Side-chain changes in an antibody Fv against a Paracoccus DUF3168 protein

A helical surface where small and branched hydrocarbon side chains lie among arginines, prolines and exposed backbone poses a mixed chemical problem: a binder has to cover the nonpolar parts while accommodating the polar groups beside them. The site here, on a DUF3168 domain-containing protein from Paracoccus, was such a surface, and the binder was an antibody Fv.

Target sequence: MIPVDAFQTAVRVVLLADPVISQHVAPAHIRVGTLRPAQMPALIIAPTRSEILGRASGGQIVAELRAMMHVWASADDDSNVAQTLGAAAVMALLDAPRGPGFAVDDWERPALVWTEDPGVGGAAHGAIAMRAVIRWKD

Starting Fv: VH: QVQLVQSGAEVKKPGASVKVSCKASGYDFTESQMNWMRQAPGQGLEWMGWITFYIRKTKYADKFQGRVTFTLDTSISTAYMELSRLRSDDTAVYYCARMDLEDLYISYWGQGTLVTVSS VL: DVVMTQSPLSLPVTLGQPASISCRSSQSLYSSARGEMLHWYLQKPGQSPQLLIYKASNRLSGVPDRFSGSGSGTDFTLKISRVEAEDVGVYYCMQYLHYPYTFGQGTKLEIK

This is the structural model for those sequences.
Amino acid sequence: MIPVDAFQTAVRVVLLADPVISQHVAPAHIRVGTLRPAQMPALIIAPTRSEILGRASGGQIVAELRAMMHVWASADDDSNVAQTLGAAAVMALLDAPRGPGFAVDDWERPALVWTEDPGVGGAAHGAIAMRAVIRWKD
Amino acid sequence: QVQLVQSGAEVKKPGASVKVSCKASGYDFTESQMNWMRQAPGQGLEWMGWITFYIRKTKYADKFQGRVTFTLDTSISTAYMELSRLRSDDTAVYYCARMDLEDLYISYWGQGTLVTVSS
Amino acid sequence: DVVMTQSPLSLPVTLGQPASISCRSSQSLYSSARGEMLHWYLQKPGQSPQLLIYKASNRLSGVPDRFSGSGSGTDFTLKISRVEAEDVGVYYCMQYLHYPYTFGQGTKLEIK
């Protein structure tokens, strides 16, 4: 019902088409998935939280979507790969992602936060918060 | 199968604009890019840019920035390339060609559209 | 811009004999994310280009196995083990790793 998959696809395609991101991350490593990937560098779109906010005219429904995207780079990657990917992802998503099946009524500029990775090897980890208010006709 | 069918040949005067269409059939536009190339008579190929269908994002080669516009009408599965302020050295065959962002290669080409710019 | 240099520019070949085309780029075409982003096209007379080899060495499905690609970094080669009449046309190498994407000058293969 809520077009979470269409929204996530729009985010993924924005990243796939970005020239900086595509230089560093294979297409298969830009995906919806678990928080910590086995293969790096990667951009992981975590499961999206959704909440119906109400109705709009014309039989449309309005929902809030909240999602985290995670930037991962291992110790084996070139220095600053994670920072490069994080910056590129924020820049690529400054404007709301567009796609079929939904319209974006409100888009908060993504916020990037760097976090520690307690895992073996000390991978670099960034978290990018995304929030959208979307509408669609069911 | 995927087919790309382009609009017919055009003759234009210097200073005019041209809009070439590229209709796709049998295609899934999710994770697809349409690239545009041209080939002047007796010359090699030149990349002009791309449009990413799903999100309608464009990238133009610097040489064409400010003169070229790529658009998309998903209701009829058609991409468009418009080139403005035409000059005689814009005379070429213009091609659309599709890339799948998962596979990262350009495999399907339209038949080409000859645009002739002459006074 | 990445300059792509093909050699030879004209290639007359006897039917059934091998042919070899070289492509050299002014910058490396290797990416850890994307591999060797060098691709080979054939433009037969009066036709649009068709893909033969992608990412230096991968033959597109349906392309005869007499075509092969090799190379890495800046030096790449397309080989035809036994040239057939249908192989006539202009061969282009193309890179699409670095913007703007660029092509070689073309190699015209003819049967002598």
């Amino acid at each position: 019902m809520i077009p979470v998959d269409a929204f996530q696809t729009a985010v993924r395609v924005v990243l796939l088409a970005d020239p900086v991101i595509s230089q560093h991350v294979a297409p298969a490593h830009i995906r919806v998935g678990t928080l910590r990937p086995a293969q790096m560098p990667a951009l992981i779109i975590a499961p999206t939280r959704s909440e119906i906010l109400g109705r709009a005219s014309g039989g449309q429904i309005v929902a809030e979507l909240r999602a985290m995207m995670h930037v991962w780079a291992s110790a084996d990657d070139d220095s600053n790969v994670a920072q490069t990917l994080g910056a590129a992802a924020v820049m690529a998503l400054l404007d709301a992602p567009r796609g079929p099946g939904f319209a974006v009524d409100d888009w908060e500029r993504p916020a990037l936060v760097w976090t520690e990775d307690p895992g073996v090897g000390g991978a670099a980890h960034g978290a990018i918060a995304m929030r959208a208010v979307i509408r669609w006709k069911d | 199968q995927v087919q790309l069918v382009q609009s017919g040949a055009e003759v234009k005067k210097p200073g005019a604009s041209v809009k070439v269409s590229c209709k796709a059939s049998g295609y899934d536009f999710t994770e697809s890019q349409m690239n545009w190339m041209r080939q002047a008579p007796g010359q090699g190929l030149e990349w002009m840019g791309w449009i990413t269908f799903y999100i309608r994002k464009t990238k133009y080669a610097d040489k064409f920035q400010g003169r070229v516009t790529f658009t998309l009408d998903t209701s009829i599965s058609t991409a468009y390339m418009e080139l403005s302020r035409l000059r005689s050295d814009d005379t070429a065959v213009y091609y659309c060609a599709r890339m799948d962002l998962e596979d990262l290669y350009i495999s399907y080409w339209g038949q080409g559209t000859l645009v002739t710019v002459s006074s | 811009d990445v300059v792509m240099t093909q050699s030879p520019l004209s290639l007359p070949v006897t039917l059934g004999q091998p042919a070899s085309i070289s492509c050299r780029s002014s910058q490396s075409l290797y990416s850890s994310a994307r591999g060797e982003m060098l691709h080979w096209y054939l433009q037969k007379p009066g036709q649009s280009p068709q893909l033969l080899i992608y990412k230096a060495s991968n033959r597109l499905s349906g392309v005869p196995d007499r075509f092969s690609g090799s190379g890495s970094g800046t030096d790449f080669t397309l080989k035809i083990s036994r040239v057939e009449a249908e192989d006539v046309g202009v061969y282009y190498c193309m890179q699409y790793l670095h913007y703007p994407y660029t092509f070689g000058q073309g190699t015209k293969l003819e049967i002598k």

All structures and outcomes were computed rather than measured, so every statement about binding is a prediction. H: and L: mark the binder's heavy and light chains, numbered sequentially along each, and target residues carry no prefix.

In the starting model, CDR-H2 lay along the target helix from Ala6 to Ala17, CDR-H1 and CDR-H3 met Arg12 and Leu16, and the light chain covered the stretch from Pro19 to Val25. Each variant was made from the best design so far, the working design, and compared with it.

The first variant was L:Arg34Asn in CDR-L1, where the arginine only grazed Ser22 and Gln23. Computed against the starting design, the change was strongly negative for binding. The variant could not be placed reliably on the target, and the arginine's slight contacts did not explain so large a loss.

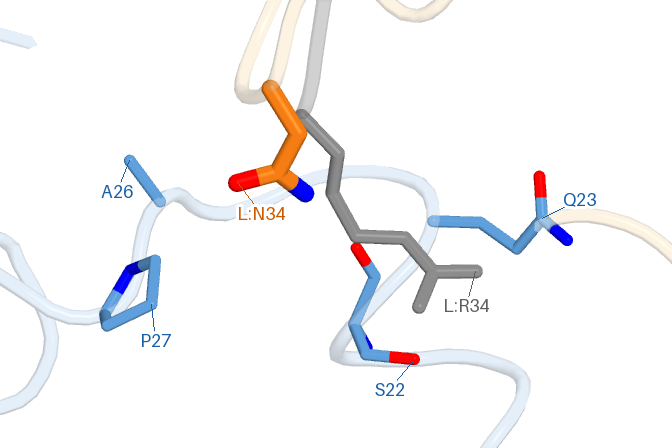
L:Arg34Asn laid onto the earlier design's pose near Ser22 and Gln23, with the old side chain gray, the new one orange and target residues blue. The close-ups each come from a single predicted structure, whose polar contacts are dashed; the text goes by what most predictions agree on, which may be fewer bonds.

H:Tyr54Pro + L:Leu97Val altered both chains. The CDR-H2 tyrosine hydrogen-bonded to the Ala6 backbone and lay against Thr9, Ala10, Val13, Gly99 and Pro100, while the CDR-L3 leucine bonded through its own backbone to Gln23. When the pair was tried, modelled binding dropped steeply. No dependable pose emerged. Proline lacks the tyrosine's reach and hydroxyl and may also have distorted the loop, though the two changes were not separated.

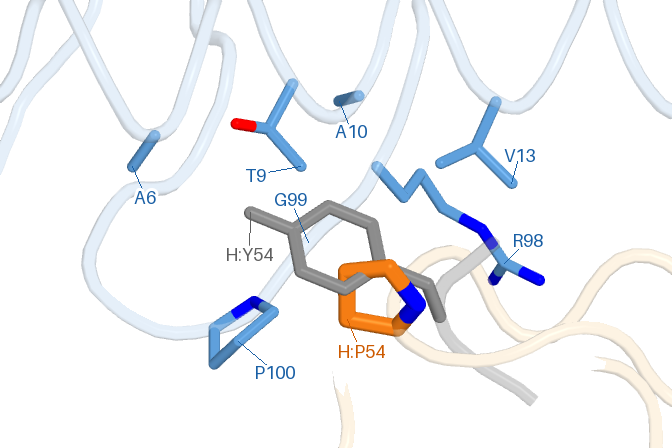
H:Tyr54Pro with Ala6, Thr9, Ala10, Val13 and Pro100.

H:Thr52Val + H:Ile55Val changed two CDR-H2 residues, the threonine resting on Ala17 and the isoleucine on Ala10, Val13 and Val14. The predicted effect on binding was favorable, and this became the working design. Both valines kept those contacts. Elsewhere, L:Arg34 gained a hydrogen bond to the Ser22 backbone, and H:Arg56 no longer sat near the like-charged Arg98. Replacing a hydroxyl with a methyl beside Ala17 plausibly suited that nonpolar spot, but neither change could be credited alone.

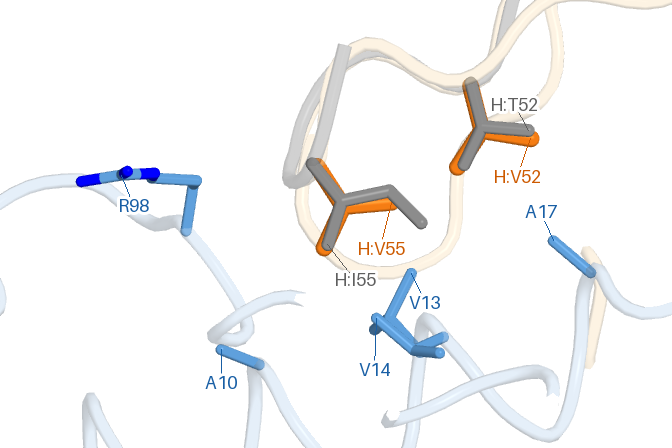
H:Thr52Val + H:Ile55Val with Ala10, Val13, Val14 and Ala17.

H:Glu31Thr replaced a CDR-H1 glutamate that formed a salt bridge with Arg12 and leaned on Leu16. Following this change, the complex showed greatly improved predicted binding, and the threonine was carried forward. It only brushed Arg12, Val13 and Leu16, while H:Leu101 gained contact with Ala17 and H:Arg56 returned to the vicinity of Arg98. With H:Glu102 already paired to Arg12, a second carboxylate may have cost more to strip of water than its salt bridge repaid.

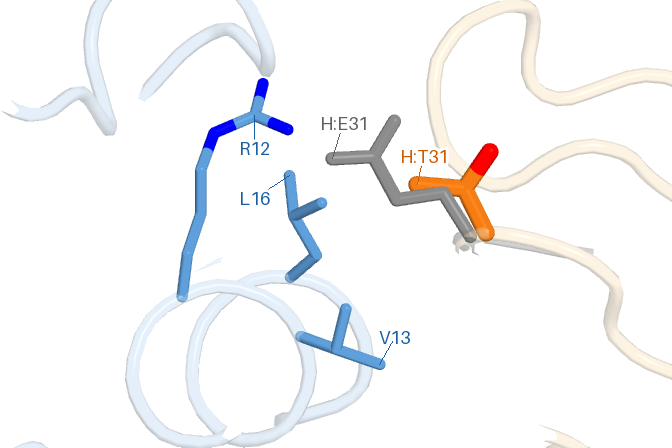
H:Glu31Thr beside Arg12, Val13 and Leu16.

H:Leu101Phe + L:Ala33Thr enlarged a CDR-H3 leucine seated on Leu16 and Ala17 and a CDR-L1 alanine set against His24 and Val25. In the prediction, this was a large regression from the working design. The model settled on no trustworthy arrangement of the complex. Crowding at either position was a reasonable suspicion, but there were no new contacts to confirm it.

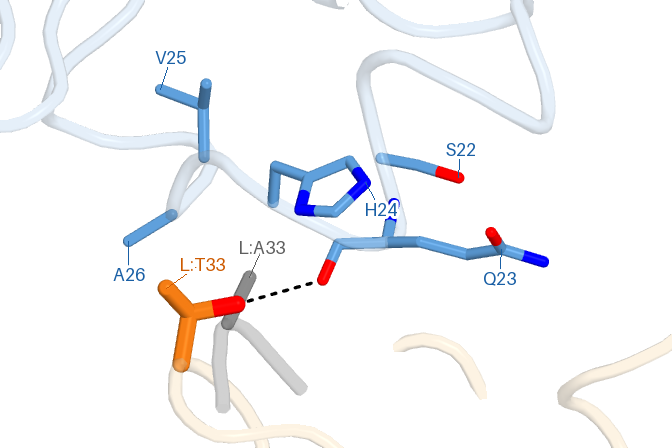
L:Ala33Thr beside the target stretch from Ser22 to Ala26.

In H:Thr31Gln + H:Val55Leu, the outgoing threonine had skimmed Arg12, Val13 and Leu16, and the valine had covered Ala10, Val13 and Val14. Set against the working design, the computed result was heavily negative for binding. H:Gln31 hydrogen-bonded to Arg12, but H:Leu55 retained only Val14, and H:Tyr54 lost its bond to Ala6 and its packing against Thr9 and Ala10. Leucine branches farther from the backbone than valine and may have displaced the neighbouring tyrosine, although the glutamine could have contributed.

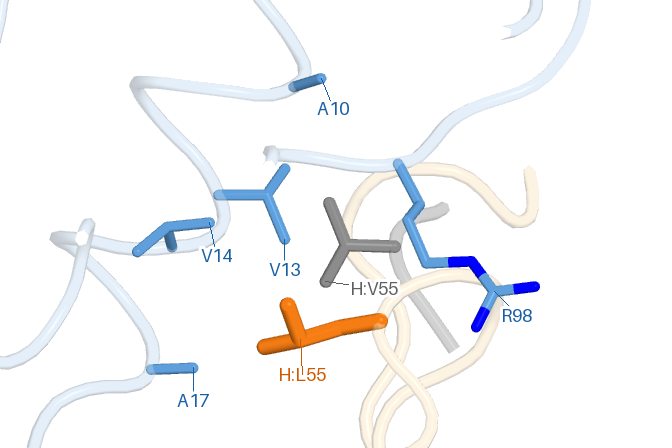
H:Val55Leu with Ala10, Val13, Val14 and Ala17.

H:Leu101Thr put a shorter, polar residue in place of the leucine lying on Leu16 and Ala17. With this change, binding to the target fell sharply, according to the model. No reliable pose was obtained. Since nothing else was changed, the loss suggested that this patch needed the leucine's nonpolar reach.

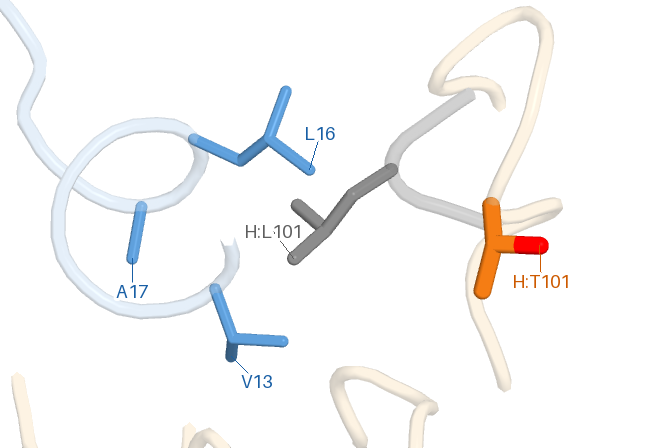
H:Leu101Thr near Val13, Leu16 and Ala17.

H:Thr30Phe + L:Arg34His introduced two rings. The CDR-H1 threonine had been in glancing contact with Thr9 and Val13, and the arginine by now rested against Ser22. The expected effect on binding was unfavorable. H:Phe30 merely grazed Val13, whereas L:His34 bonded to the Ser22 backbone and met Pro27. These contacts did not account for the decline, though a phenyl ring with so little to cover probably offered no benefit.

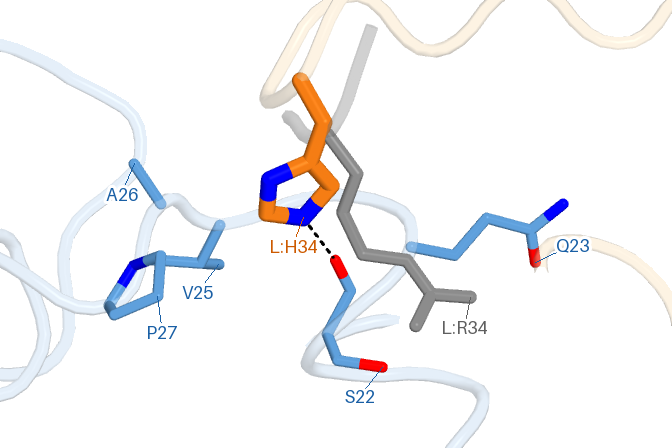
L:Arg34His with Ser22, Gln23 and Pro27.

L:Ser31Asp + L:Arg34Lys lay within CDR-L1, where the serine hydrogen-bonded to the Gln23 backbone and the arginine touched Ser22. After these changes, the modelled complex showed severely impaired binding. L:Lys34 kept the Ser22 contact, but L:Asp31 sat against Gln23 without the hydrogen bond. A serine hydroxyl can donate to a backbone carbonyl and a carboxylate cannot, which made the aspartate the likelier, though unproven, cause.

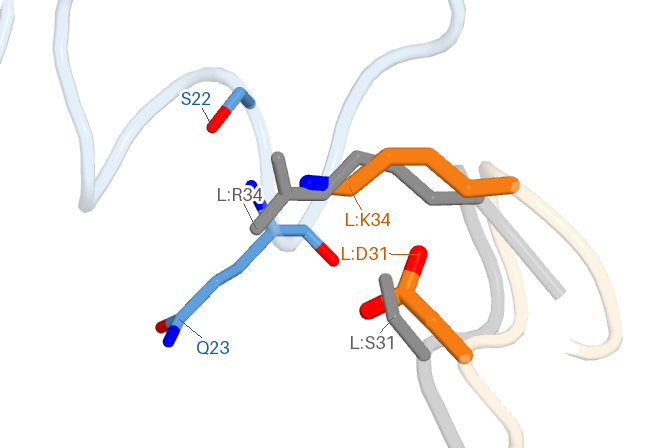
L:Ser31Asp + L:Arg34Lys beside Ser22 and Gln23.

H:Val55Thr exchanged a methyl for a hydroxyl in the side chain covering Ala10, Val13 and Val14. The prediction was a step back from the working design. Threonine held Val13 and Val14 but lost Ala10. Because the two residues are nearly the same shape, the penalty probably came from setting a polar group against a hydrocarbon face of the helix.

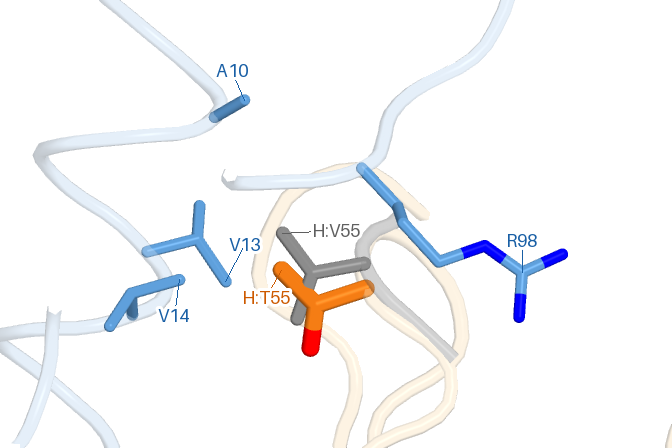
H:Val55Thr with Ala10, Val13 and Val14.

H:Thr31Leu placed a larger, nonpolar side chain where threonine lightly met Arg12, Val13 and Leu16. Computed against the working design, it was essentially flat for binding, and the threonine stayed. Leucine made the same marginal contacts, and H:Glu102 picked up Pro27. This tolerance suggested that the earlier gain here owed more to removing glutamate than to anything particular about threonine.

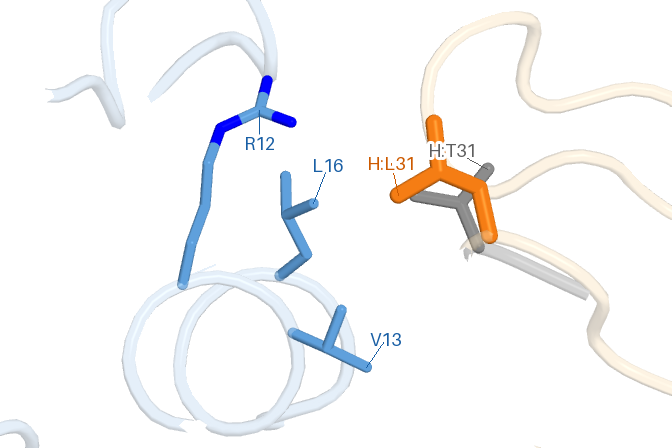
H:Thr31Leu beside Arg12, Val13 and Leu16.

H:Thr31Glu + H:Tyr54Leu replaced that same lightly engaged threonine along with the tyrosine that spanned from Ala6 on the helix to Pro100 in the adjacent loop. When these were tried together, predicted binding dropped a long way. H:Glu31 found no lasting partner, H:Leu54 reached only Val13 and Pro100, and H:Leu101 lost Ala17. Both changes probably hurt, since glutamate had already compared poorly with threonine and leucine reproduced only part of the tyrosine's footprint.

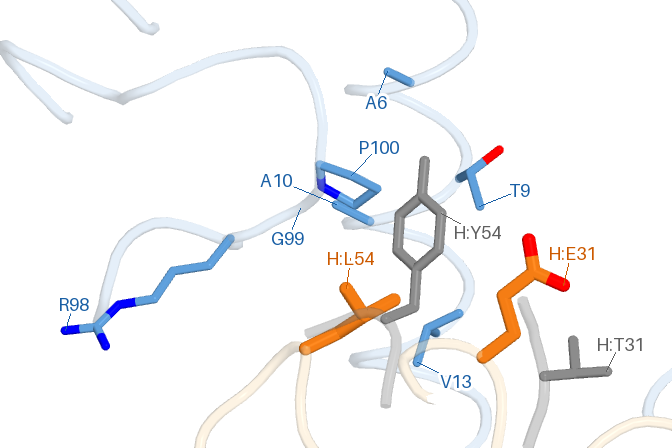
H:Thr31Glu + H:Tyr54Leu with Ala6, Thr9, Ala10, Val13 and Pro100.

H:Val55Ile + L:Arg34Asn changed the valine over Ala10, Val13 and Val14 and the arginine against Ser22. The modelled effect on binding was favorable, and both changes entered the working design. Isoleucine covered the same residues, L:Asn34 hydrogen-bonded to the Ser22 backbone, and H:Arg56 was again clear of Arg98. The bond and the eased repulsion may both have helped. Yet the same asparagine had fared very badly in the first variant, which also had H:Ile55. Its fate therefore seemed to depend on H:Thr31, H:Val52 or both, in a way the contacts did not explain.

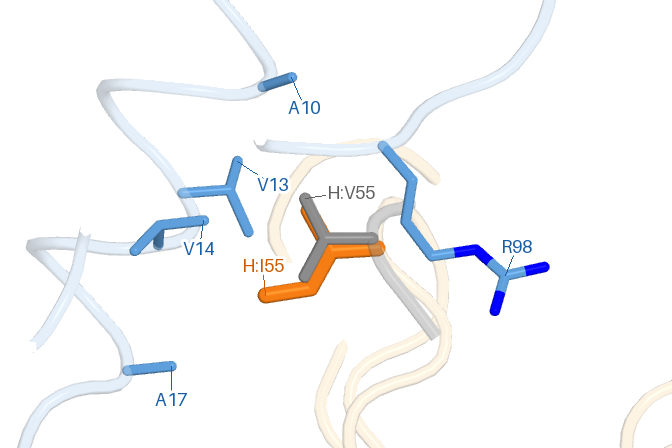
H:Val55Ile with Ala10, Val13, Val14 and Arg98.

H:Leu101Trp set a bulky indole in place of the leucine on Leu16 and Ala17. Following the change, computed binding was badly impaired. Tryptophan still touched both residues, so lost contact was not the explanation. Taken with the threonine and, less cleanly, the phenylalanine variant, the result pointed to a position suited to a medium-sized aliphatic side chain.

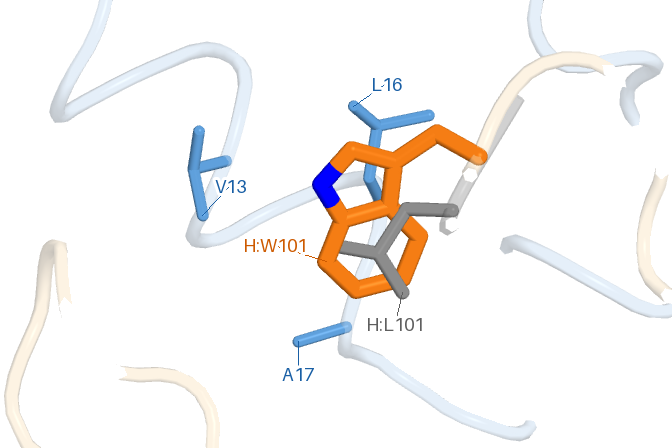
H:Leu101Trp near Val13, Leu16 and Ala17.

H:Thr30His + H:Tyr54Thr altered the threonine at the fringe of Thr9 and Val13 and the tyrosine that bonded to Ala6 and lay between helix and loop. The variant was predicted to fall far behind the working design. H:His30 only brushed Val13, and H:Thr54 kept Pro100 alone. Losing the tyrosine's hold on the helix was the more likely cause, although the histidine was never tested by itself.

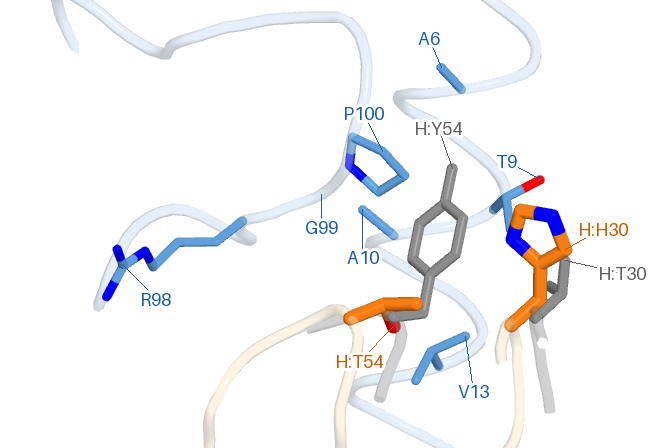
H:Thr30His + H:Tyr54Thr with Ala6, Thr9, Val13 and Pro100.

H:Glu102Trp replaced the CDR-H3 glutamate that formed a salt bridge with Arg12. Compared with the working design, the computed outcome was strongly negative for binding. Tryptophan lay against Arg12, Pro27 and Ala28, but this broader contact apparently could not replace the charge pair. With H:Glu31 already gone, Arg12 was left without a salt bridge to the binder.

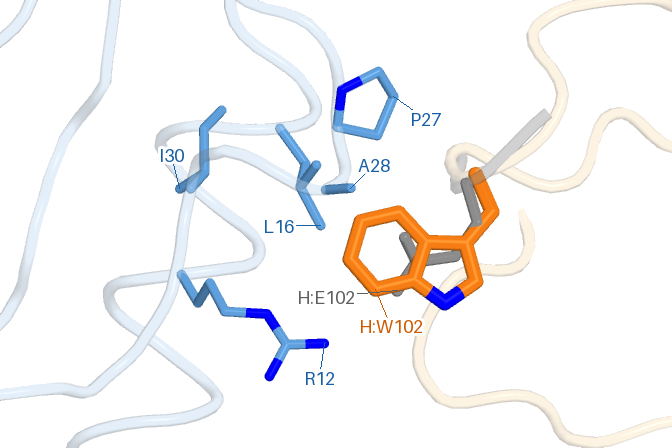
H:Glu102Trp with Arg12, Pro27 and Ala28.

H:Tyr54Val + L:Ser31Thr put beta-branched residues at two positions that hydrogen-bonded to target backbone, the tyrosine at Ala6 and the serine at Gln23. With this pair, binding fell steeply in the model. H:Val54 only skimmed Arg98, Gly99 and Pro100, L:Thr31 touched Gln23 without bonding, and H:Arg56 was near Arg98 again. Valine was presumably too short to reach the helix, and threonine's extra methyl may have misdirected its hydroxyl, but their shares of the loss could not be separated.

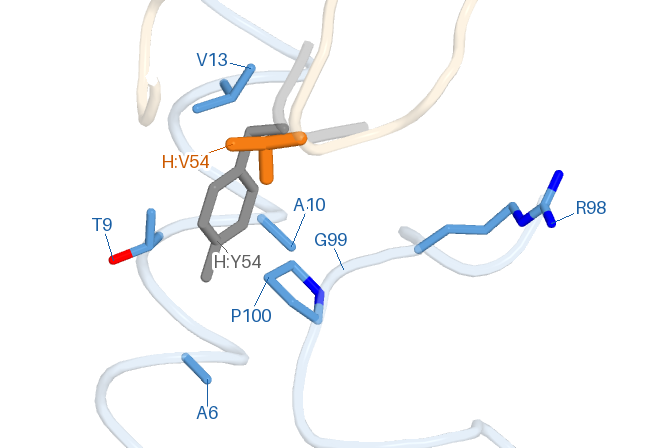
H:Tyr54Val with Ala6, Val13, Arg98, Gly99 and Pro100.

The best design overall came from the H:Val55Ile + L:Arg34Asn variant. Because that restored the original H:Ile55, it differed from the start by H:Glu31Thr + H:Thr52Val + L:Arg34Asn. It was predicted to bind far better than the starting Fv, and its interface was modelled with confidence.

Final Fv: VH: QVQLVQSGAEVKKPGASVKVSCKASGYDFTTSQMNWMRQAPGQGLEWMGWIVFYIRKTKYADKFQGRVTFTLDTSISTAYMELSRLRSDDTAVYYCARMDLEDLYISYWGQGTLVTVSS VL: DVVMTQSPLSLPVTLGQPASISCRSSQSLYSSANGEMLHWYLQKPGQSPQLLIYKASNRLSGVPDRFSGSGSGTDFTLKISRVEAEDVGVYYCMQYLHYPYTFGQGTKLEIK

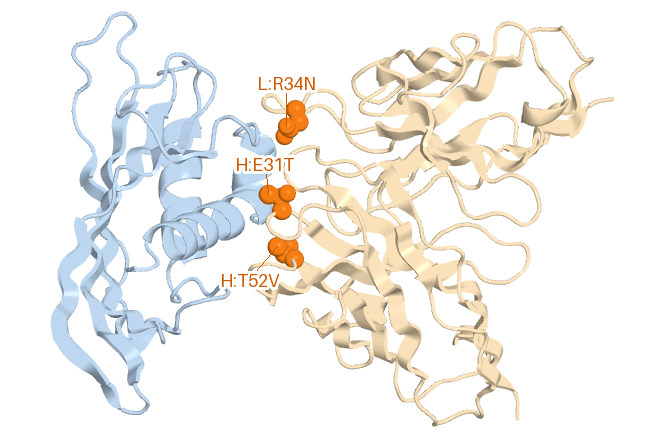
The whole final complex, with the target pale blue, the binder pale orange and the side chains that differ from the start as orange spheres.

On the heavy chain, the predictions favored closely fitted nonpolar cover of the helix, with charge placed selectively. They called for H:Tyr54 to bond to the Ala6 backbone and bridge to Gly99 and Pro100, a beta-branched hydrocarbon such as H:Ile55 or H:Val55 over Ala10, Val13 and Val14, H:Leu101 on Leu16 and Ala17, and the acidic H:Glu102 opposite Arg12. An uncharged H:Thr31 or H:Leu31 suited the rim, and H:Val52 was favored as part of a pair. H:Leu104 on Pro27 and L:Tyr99 on Pro19 also belonged to the interface but were never varied.

On the light chain, the favored design used compact residues: L:Ser31 and L:Asn34 bonded to the backbone of Gln23 and Ser22, and L:Ala33 fitted against His24 and Val25, with L:Leu97 nearby on Gln23. Most of that evidence came from paired changes, and the asparagine was favored only with the altered heavy chain. The predictions argued against shrinking H:Tyr54, making H:Ile55 polar, giving H:Leu101 a small polar or bulky aromatic replacement, adding a second acid beside Arg12, or trading the H:Glu102 salt bridge for more contact surface.